# A minibinder against an Lrp/AsnC family transcriptional regulator

A methionine sits midway along the strand that this target, an Lrp/AsnC family transcriptional regulator, offers to a binder. Its flexible, nonpolar side chain lies between the polar backbone of that strand and a neighboring helix.

Target sequence: MQIDDTDRRLLRQLLANPMAPTADLAARAGVTEATCWRRLDRLRARGILRGQQAVIDWRALGFQVEVSLRVTLDKTNPRAFDEFIAQARLVPEVLEIQTFLGRVDLRLNIIARDMGHYQEIYRDRILTLPHITDLEALMHLSDIKSDESLPI

Starting binder, 71 residues: MRRYVLPLATVDGFRFYLEIDVRDDRRLRELLRRAERLVEEFIRAFPNLSERDVEEIRRQFREIKREILEQ

The two are predicted to dock like this:
């Protein structure tokens, strides 16, 4: 079942301003607040609007180091991917795990307070993960620290 | 945006790189100071690096620093 133009306008406004009050969303979409509420409720009930997620600037929380870790596994073990992923999910500083088809099997996005903290994670949590045959760590440094640097 | 990649080391067959993204020239000096600090912290964090490896890392960082400043 398709959504209509009013639903699309509401979803666009919600994506652009996720924290906006319902009145603001309604005004921007050209509907009453009551209509806005009912439409969003219907979109939730139909599973089209699945929820919202907080996006937190981890750099503002003191994490200065970001690492893209590229991993190749020993695929002679047919359970290598499942076992690696299960253990990698237990590492709190691993924010993201992606799988690939190619020379690199997985990518982990890791954050740390500083290089010393990253070295501890690497030594104690990463090197102990099962089935690793190759690692390539790309440590990322950017000058994005102020609103002046953001494309908004 | 300008992107620079510095090979840091190979430790036990595993490769380490530093990527520097320059997006705001007004903050360039701060970015390079942070980069130098991270390079030195990496060297301290991986004490099994040979003197030759350490010298090469520092040499390559000086070259990248010069390239970034000259644009």
């Amino acid at each position: 079942m398709q959504i209509d133009d009013t639903d699309r306008r509401l979803l666009r406004q919600l994506l652009a301003n996720p924290m906006a009050p319902t009145a603001d969303l309604a005004a921007r979409a050209g509907v009453t607040e009551a209509t806005c509420w009912r439409r969003l409720d219907r979109l939730r009930a139909r599973g089209i609007l699945r929820g919202q997620q907080a996006v937190i600037d981890w750099r503002a929380l003191g994490f200065q180091v970001e690492v893209s870790l590229r991993v190749t596994l020993d695929k002679t073990n047919p359970r290598a991917f499942d076992e690696f992923i299960a253990q990698a999910r237990l590492v709190p500083e691993v924010l993201e795990i992606q799988t690939f088809l190619g020379r690199v099997d997985l990518r982990l996005n890791i954050i740390a307070r500083d290089m010393g903290h990253y070295q501890e994670i690497y030594r104690d949590r990463i090197l102990t993960l099962p089935h690793i045959t190759d690692l390539e760590a790309l440590m990322h440094l950017s000058d994005i620290k102020s609103d002046e640097s953001l494309p908004i | 945006m300008r992107r620079y990649v510095l090979p840091l080391a190979t430790v036990d067959g595993f490769r380490f790189y530093l990527e520097i993204d320059v997006r705001d020239d007004r903050r360039l000096r701060e970015l390079l100071r942070r980069a130098e600090r991270l390079v030195e912290e990496f060297i301290r964090a991986f004490p099994n690096l040979s003197e030759r490896d350490v010298e090469e890392i520092r040499r390559q960082f000086r070259e990248i620093k010069r390239e970034i400043l000259e644009q």

All structures and outcomes here come from computation, and no affinity has been measured.

The methionine is target M139. The binder's second strand pairs with the target backbone from L135 to L141, while its first helix and the following loop cover target M115, Q119 and Y122. Every mutation below is in the binder, and each mutant is built on, and compared with, the best design so far.

## L8I+R15Q+R23L+F42L

L8I+R15Q+R23L+F42L probably impairs binding severely. Binder R15 originally forms salt bridges with target D134 and E136, and F42 rests against target M115 and M139. Binder R23 contacts target D143 and I144, while L8 only grazes M139. The mutant cannot be placed reliably. Losing the charge pairing or the aromatic ring could explain this, but the mutations cannot be separated.

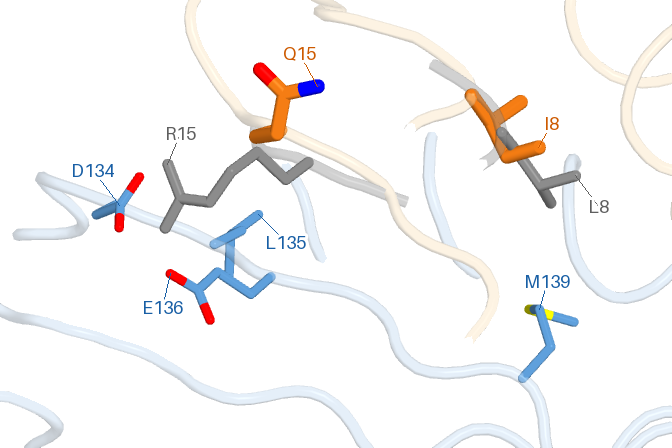
R15Q and L8I near target D134, E136 and M139, with old side chains gray, new ones orange and target residues blue. The close-ups each come from a single predicted structure, whose polar contacts are dashed; only those that persist from model to model count as bonds in the text.

## V22I+E41D

For V22I+E41D, the predicted result is a gain over the starting design. Binder residue 22 brushes target D143 both before and after, and residue 41 stays against target M115. Binder A45 now reaches M115 too. The shorter acid may let the helix settle closer, though neither mutation is tested alone. Both are carried forward.

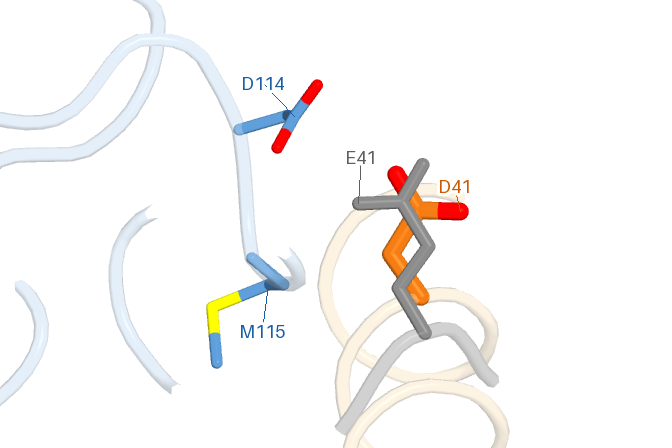
E41D beside target D114 and M115.

## L18Y

Versus the best design so far, L18Y is predicted to bind much worse. Binder L18, on the pairing strand, lies against target M139, whereas the tyrosine mutant has no dependable bound structure. A larger, rigid ring with a polar hydroxyl probably fits poorly in this nonpolar space.

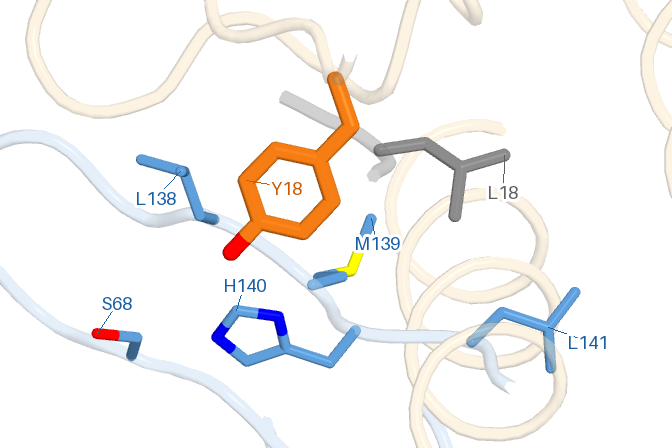
L18Y laid onto the earlier pose, near target L138, M139 and L141.

## F14I

F14I on the binder sends predicted binding down. At the start of the pairing strand, phenylalanine touches target L127, D134 and L135. Isoleucine keeps L127 and L135 but trades D134 for Y122. It still finds nonpolar partners, so the loss may reflect shape, with a flat ring covering this patch better than a short, branched chain.

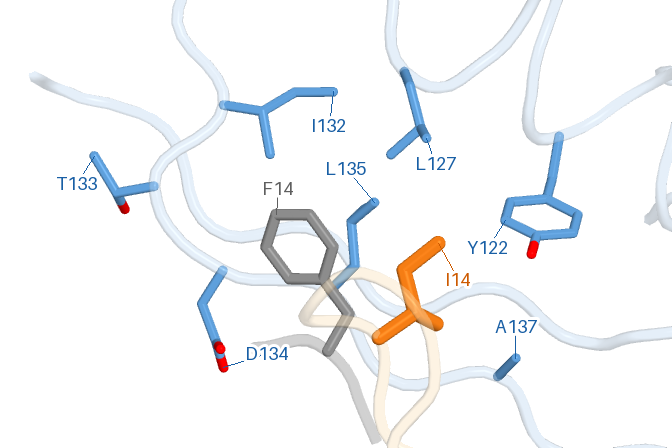
F14I among target Y122, L127, D134 and L135.

## F16M

If you make F16M, predicted binding goes up sharply. In the best design so far, binder F16 contacts target Y122 and A137, and methionine reaches Y122 and M139 instead. A flexible, unbranched chain plausibly fits between the target's helix and strand more easily than a rigid ring. F16M is carried forward.

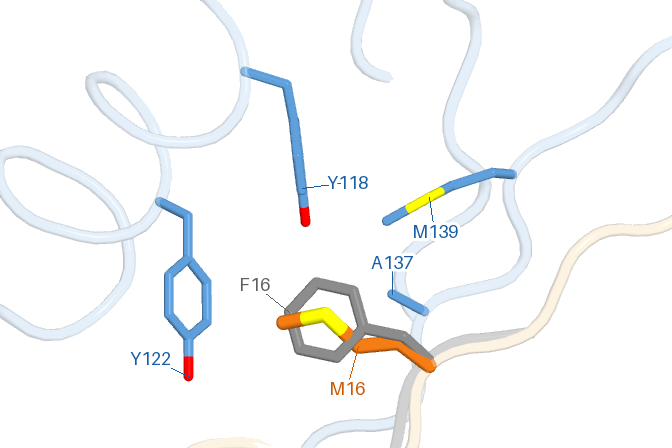
F16M with target Y118, Y122, A137 and M139.

## E19Q+D21E

E19Q+D21E probably weakens binding a great deal. Binder E19 hydrogen-bonds to target H140, and the backbones of E19 and D21 pair with target M139, L141 and D143. In the mutant the binder shifts, and both positions merely skim the target. Binder D12 also loses its bond to target Y122, M16 its contact with M139, and R23 its bond to D143. Modest side-chain changes can apparently unsettle the whole pairing.

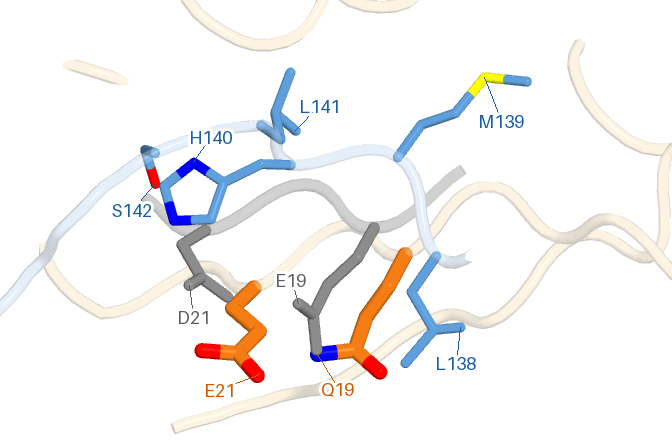
E19Q and D21E along target L138 to S142.

## V11F+L18V+R27Y+D41Y

The computed result for V11F+L18V+R27Y+D41Y is a large loss. Beforehand, binder V11 makes a backbone hydrogen bond to target Y122, L18 meets target M139 and L141, and D41 meets M115. Binder R27 has no lasting contact. No trustworthy complex emerges afterward. New rings may crowd the interface while valine underfills position 18, but no single cause can be assigned.

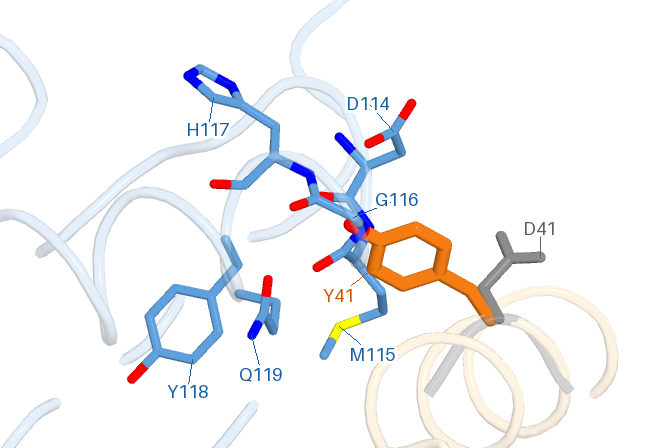
D41Y laid onto the earlier pose, near target M115, Y118 and Q119.

## F14L+Y17Q

Against the best design so far, F14L+Y17Q is expected to bind far more weakly. Binder F14 covers the patch around target L127 and L135. Binder Y17 lies across target E136 and L138, with its backbone paired to A137 and M139. The mutant's placement is uncertain. Removing both rings presumably reduces the surface buried along the strand, though their separate costs are unknown.

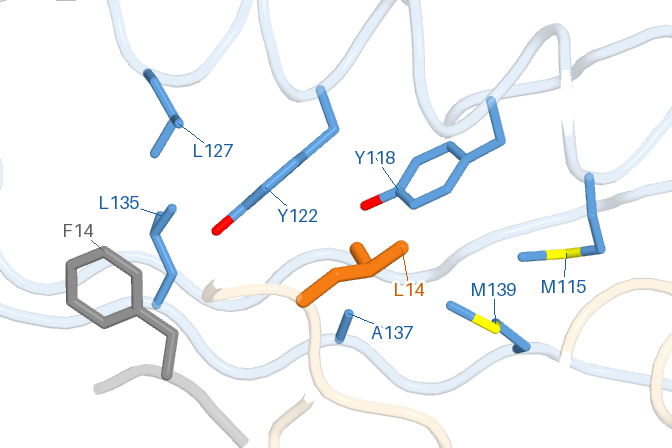
F14L laid onto the earlier pose, near target Y122, L127 and L135.

## E19D

E19D takes predicted binding steeply down. Aspartate keeps the charge of binder E19 but is one methylene shorter. The parent's hydrogen bond to target H140 and backbone pairing with M139 and L141 give way to an unresolved binding mode. In this background, with aspartate also at binder position 21, charge alone seems insufficient.

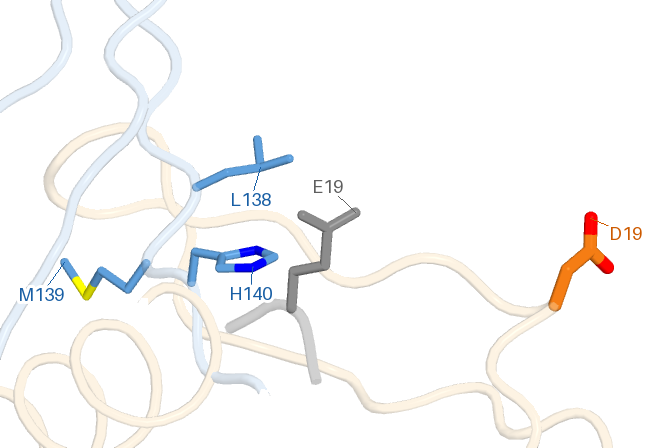
E19D laid onto the earlier pose, beside target L138, M139 and H140.

## E19S+D21L

Make E19S+D21L and expected binding drops a long way. Binder E19 and D21 both engage target H140, and D21 also touches target S142. With serine and leucine there, no convincing arrangement is found. Stripping both acids from around the histidine may remove polar support for the strand pairing.

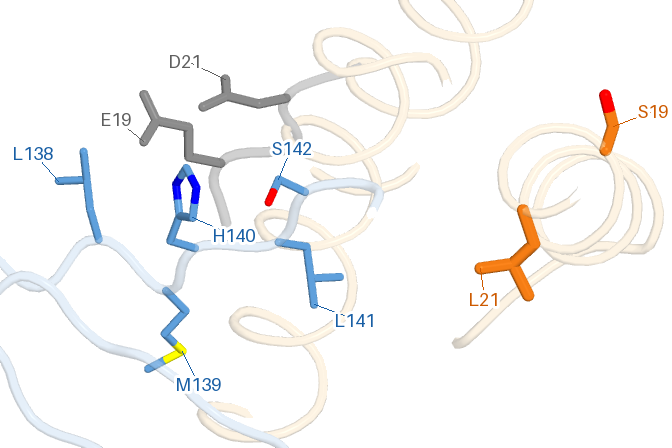
D21L and E19S laid onto the earlier pose, along target L138 to S142.

## R23E+R27I+L31G+F46K

R23E+R27I+L31G+F46K probably does serious harm to binding. In the parent, binder R23 has a backbone bond to target D143, L31 leans on target L141, S142 and D143, and F46 lies against Q119 and Y122. Binder R27 has no stable partner. The mutant yields no reliable complex. Glycine removes a side chain and can destabilize a helix, lysine replaces a ring with a charge, and glutamate may repel target D143. Any of these could contribute.

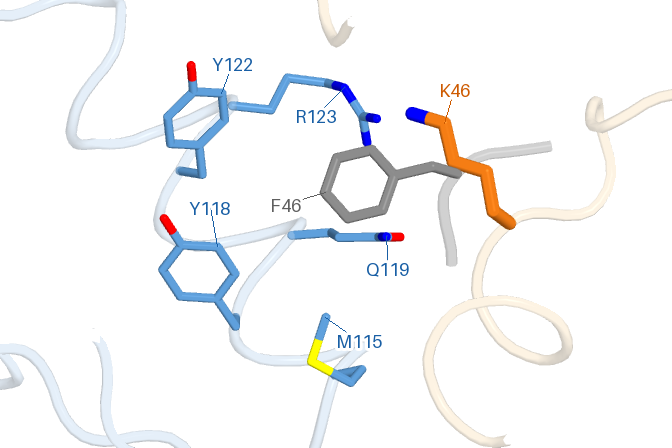
F46K near target M115, Y118, Q119 and Y122.

## F14A+E19K+D41E+F46L

For F14A+E19K+D41E+F46L, the prediction is a heavy loss. Binder F14 and F46 supply rings against target L127 and Y122 respectively, E19 bonds to target H140, and D41 touches M115. The mutant's contacts cannot be read with confidence. It shrinks both rings and reverses the charge beside the histidine, so the result says little about restoring glutamate at binder position 41.

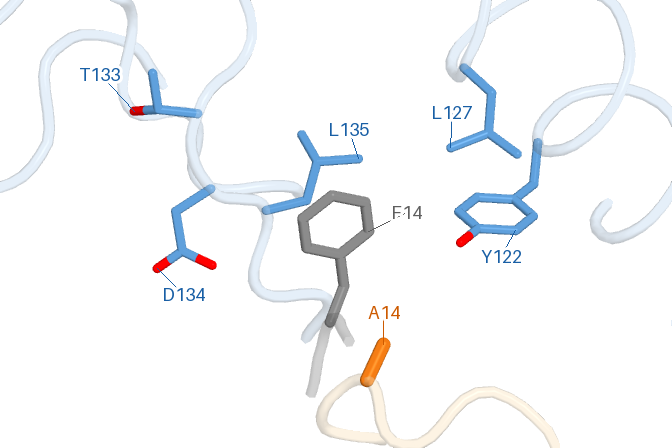
F14A laid onto the earlier pose, near target L127, D134 and L135.

## E19L+R34Y

Versus the best design so far, E19L+R34Y is modelled to bind worse. Leucine keeps the backbone pairing and touches target L138 and H140, but cannot hydrogen-bond through its side chain. Tyrosine removes the like-charge approach of binder R34 to target R59, touches target L141, and bonds to the backbone of target Q64 instead of S142. Binder F46 gains target Y118, while L31 loses S142 and L38 loses M115. The lost contacts may outweigh any relief from repulsion.

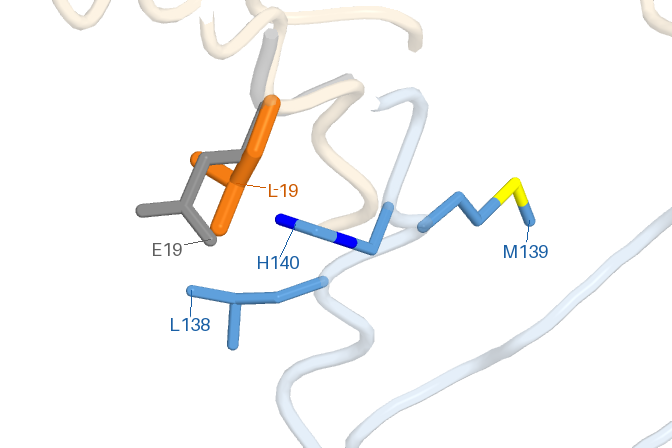
E19L beside target L138, M139 and H140.

## D21E

D21E leaves predicted binding about flat. Glutamate preserves the backbone pairing with target L141 and D143, gives up contact with S142, and adds a hydrogen bond to H140. Binder F46 also gains target Y118. The mutation is not kept, but its neutrality points to E19Q, alone or through the combination, as the source of the loss in E19Q+D21E.

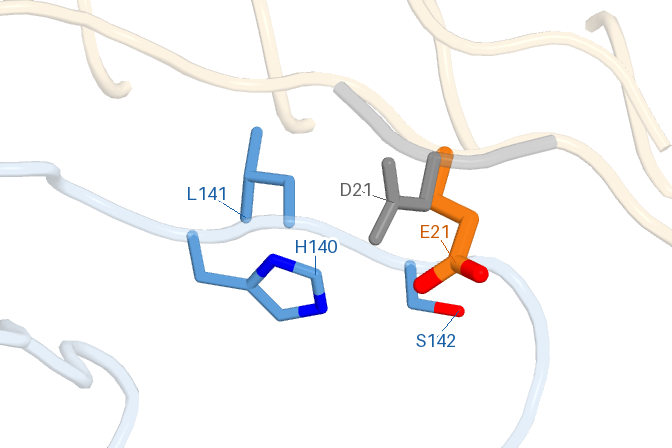
D21E beside target H140, L141 and S142.

## V11I

With V11I, computed binding falls sharply. Binder V11, on the first strand, bonds to target Y122 through its backbone, which isoleucine could also do. Yet the mutant has no well-defined position on the target. The contacts do not explain why one extra carbon costs so much.

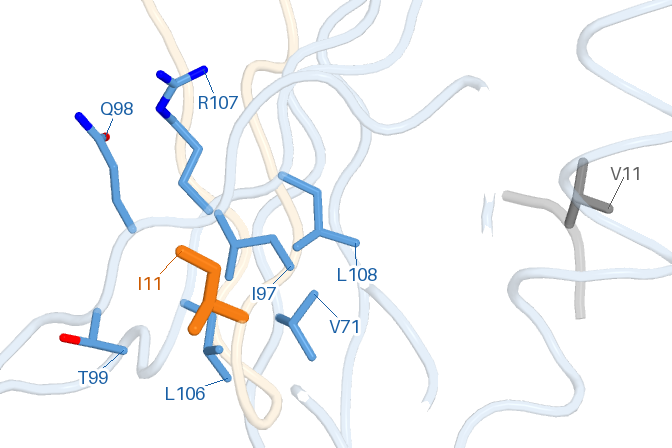
V11I laid onto the earlier pose, with target V71, I97, T99 and L108.

## F14W+R15E+Y17Q+R27F

F14W+R15E+Y17Q+R27F probably impairs binding greatly. Binder F14, R15 and Y17 together cover target L127 and much of the strand from D134 to M139, while R27 makes no persistent contact. The mutant cannot be positioned credibly. Glutamate at binder position 15 could turn the salt bridges with target D134 and E136 into repulsion, although the accompanying mutations prevent a firm attribution.

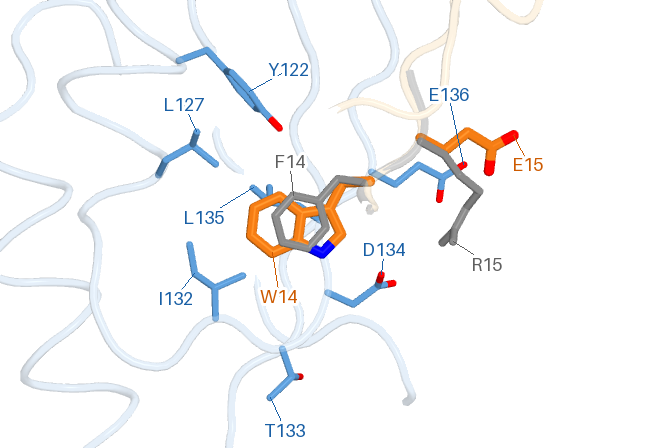
F14W and R15E near target L127, D134, L135 and E136.

## E19D+D21E+V54A+Q60A

For E19D+D21E+V54A+Q60A, the predicted result is a gain over the best design so far. Binder D19 and E21 both hydrogen-bond to target H140 and retain their backbone pairing, and D19 adds contact with target L138. Binder L38 gains target M139 and F46 gains Y118, though binder R3 now approaches the like-charged target R70. Positions 54 and 60, in the binder's second helix, have no steady contact before or after.

Alone, E19D is predicted to be very costly and D21E neutral. The longer acid may compensate for the shorter one, or the helix-favoring alanines may help indirectly. No mutant separates these explanations, and all four mutations are carried forward.

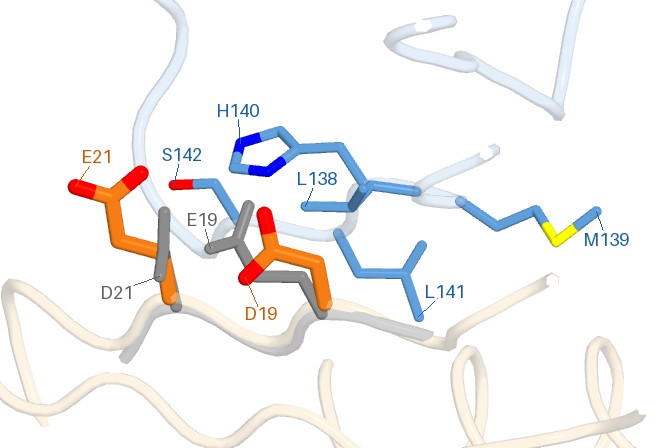
D21E and E19D along target L138 to S142.

## F14G+R15Y+Y17W+D41E

Relative to the best design so far, F14G+R15Y+Y17W+D41E is predicted to bind far worse. Binder F14 loses the ring that meets target L127 and L135, and R15 loses the charge that pairs with D134 and E136. Binder Y17, over target L138, and D41, against M115, both grow. No reliable complex results. The lost ring and charge are plausible causes, but neither is isolated.

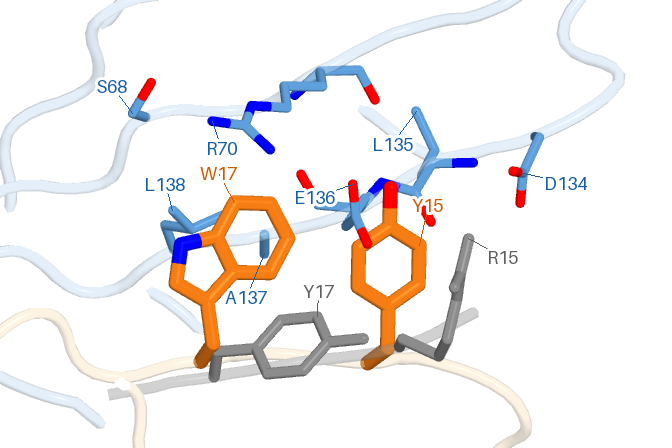
Y17W and R15Y laid onto the earlier pose, near target D134, E136 and L138.

## The final design

The best design overall carries F16M+E19D+D21E+V22I+E41D+V54A+Q60A. It is predicted to bind far better than the starting design, with a confidently modelled interface.

Final sequence: MRRYVLPLATVDGFRMYLDIEIRDDRRLRELLRRAERLVEDFIRAFPNLSERDAEEIRRAFREIKREILEQ

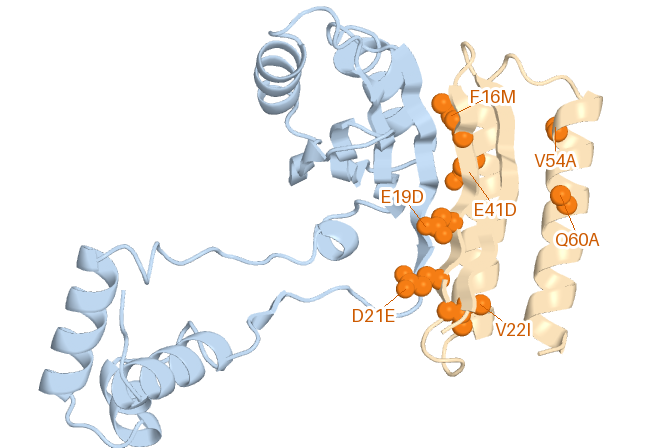
The whole final complex, with the target pale blue, the binder pale orange and side chains that differ from the start as orange spheres.

## What this target wants

The predictions favor a binder strand paired with the target backbone from A137 to D143, backed by well-fitted nonpolar side chains. Single mutations give the clearest guidance: phenylalanine over isoleucine at binder position 14, methionine over phenylalanine at 16, leucine over tyrosine at 18, and valine over isoleucine at 11.

Around target H140, the predictions favor acids at binder positions 19 and 21, chosen together and checked in the context of the whole sequence. The final design also keeps binder R15 against target D134 and E136, Y17 over L138, and L31, L38, F42 and F46 across the surface from target L141 to M115 and Y122. These rest on contacts and combined mutants, so their individual importance is less certain.

The predictions argue against adding bulk at binder positions 11 and 18 or shortening the acid at 19 on its own. More tentatively, they disfavor removing the rings at 14, 17, 42 and 46 or the charges at 15 and 19.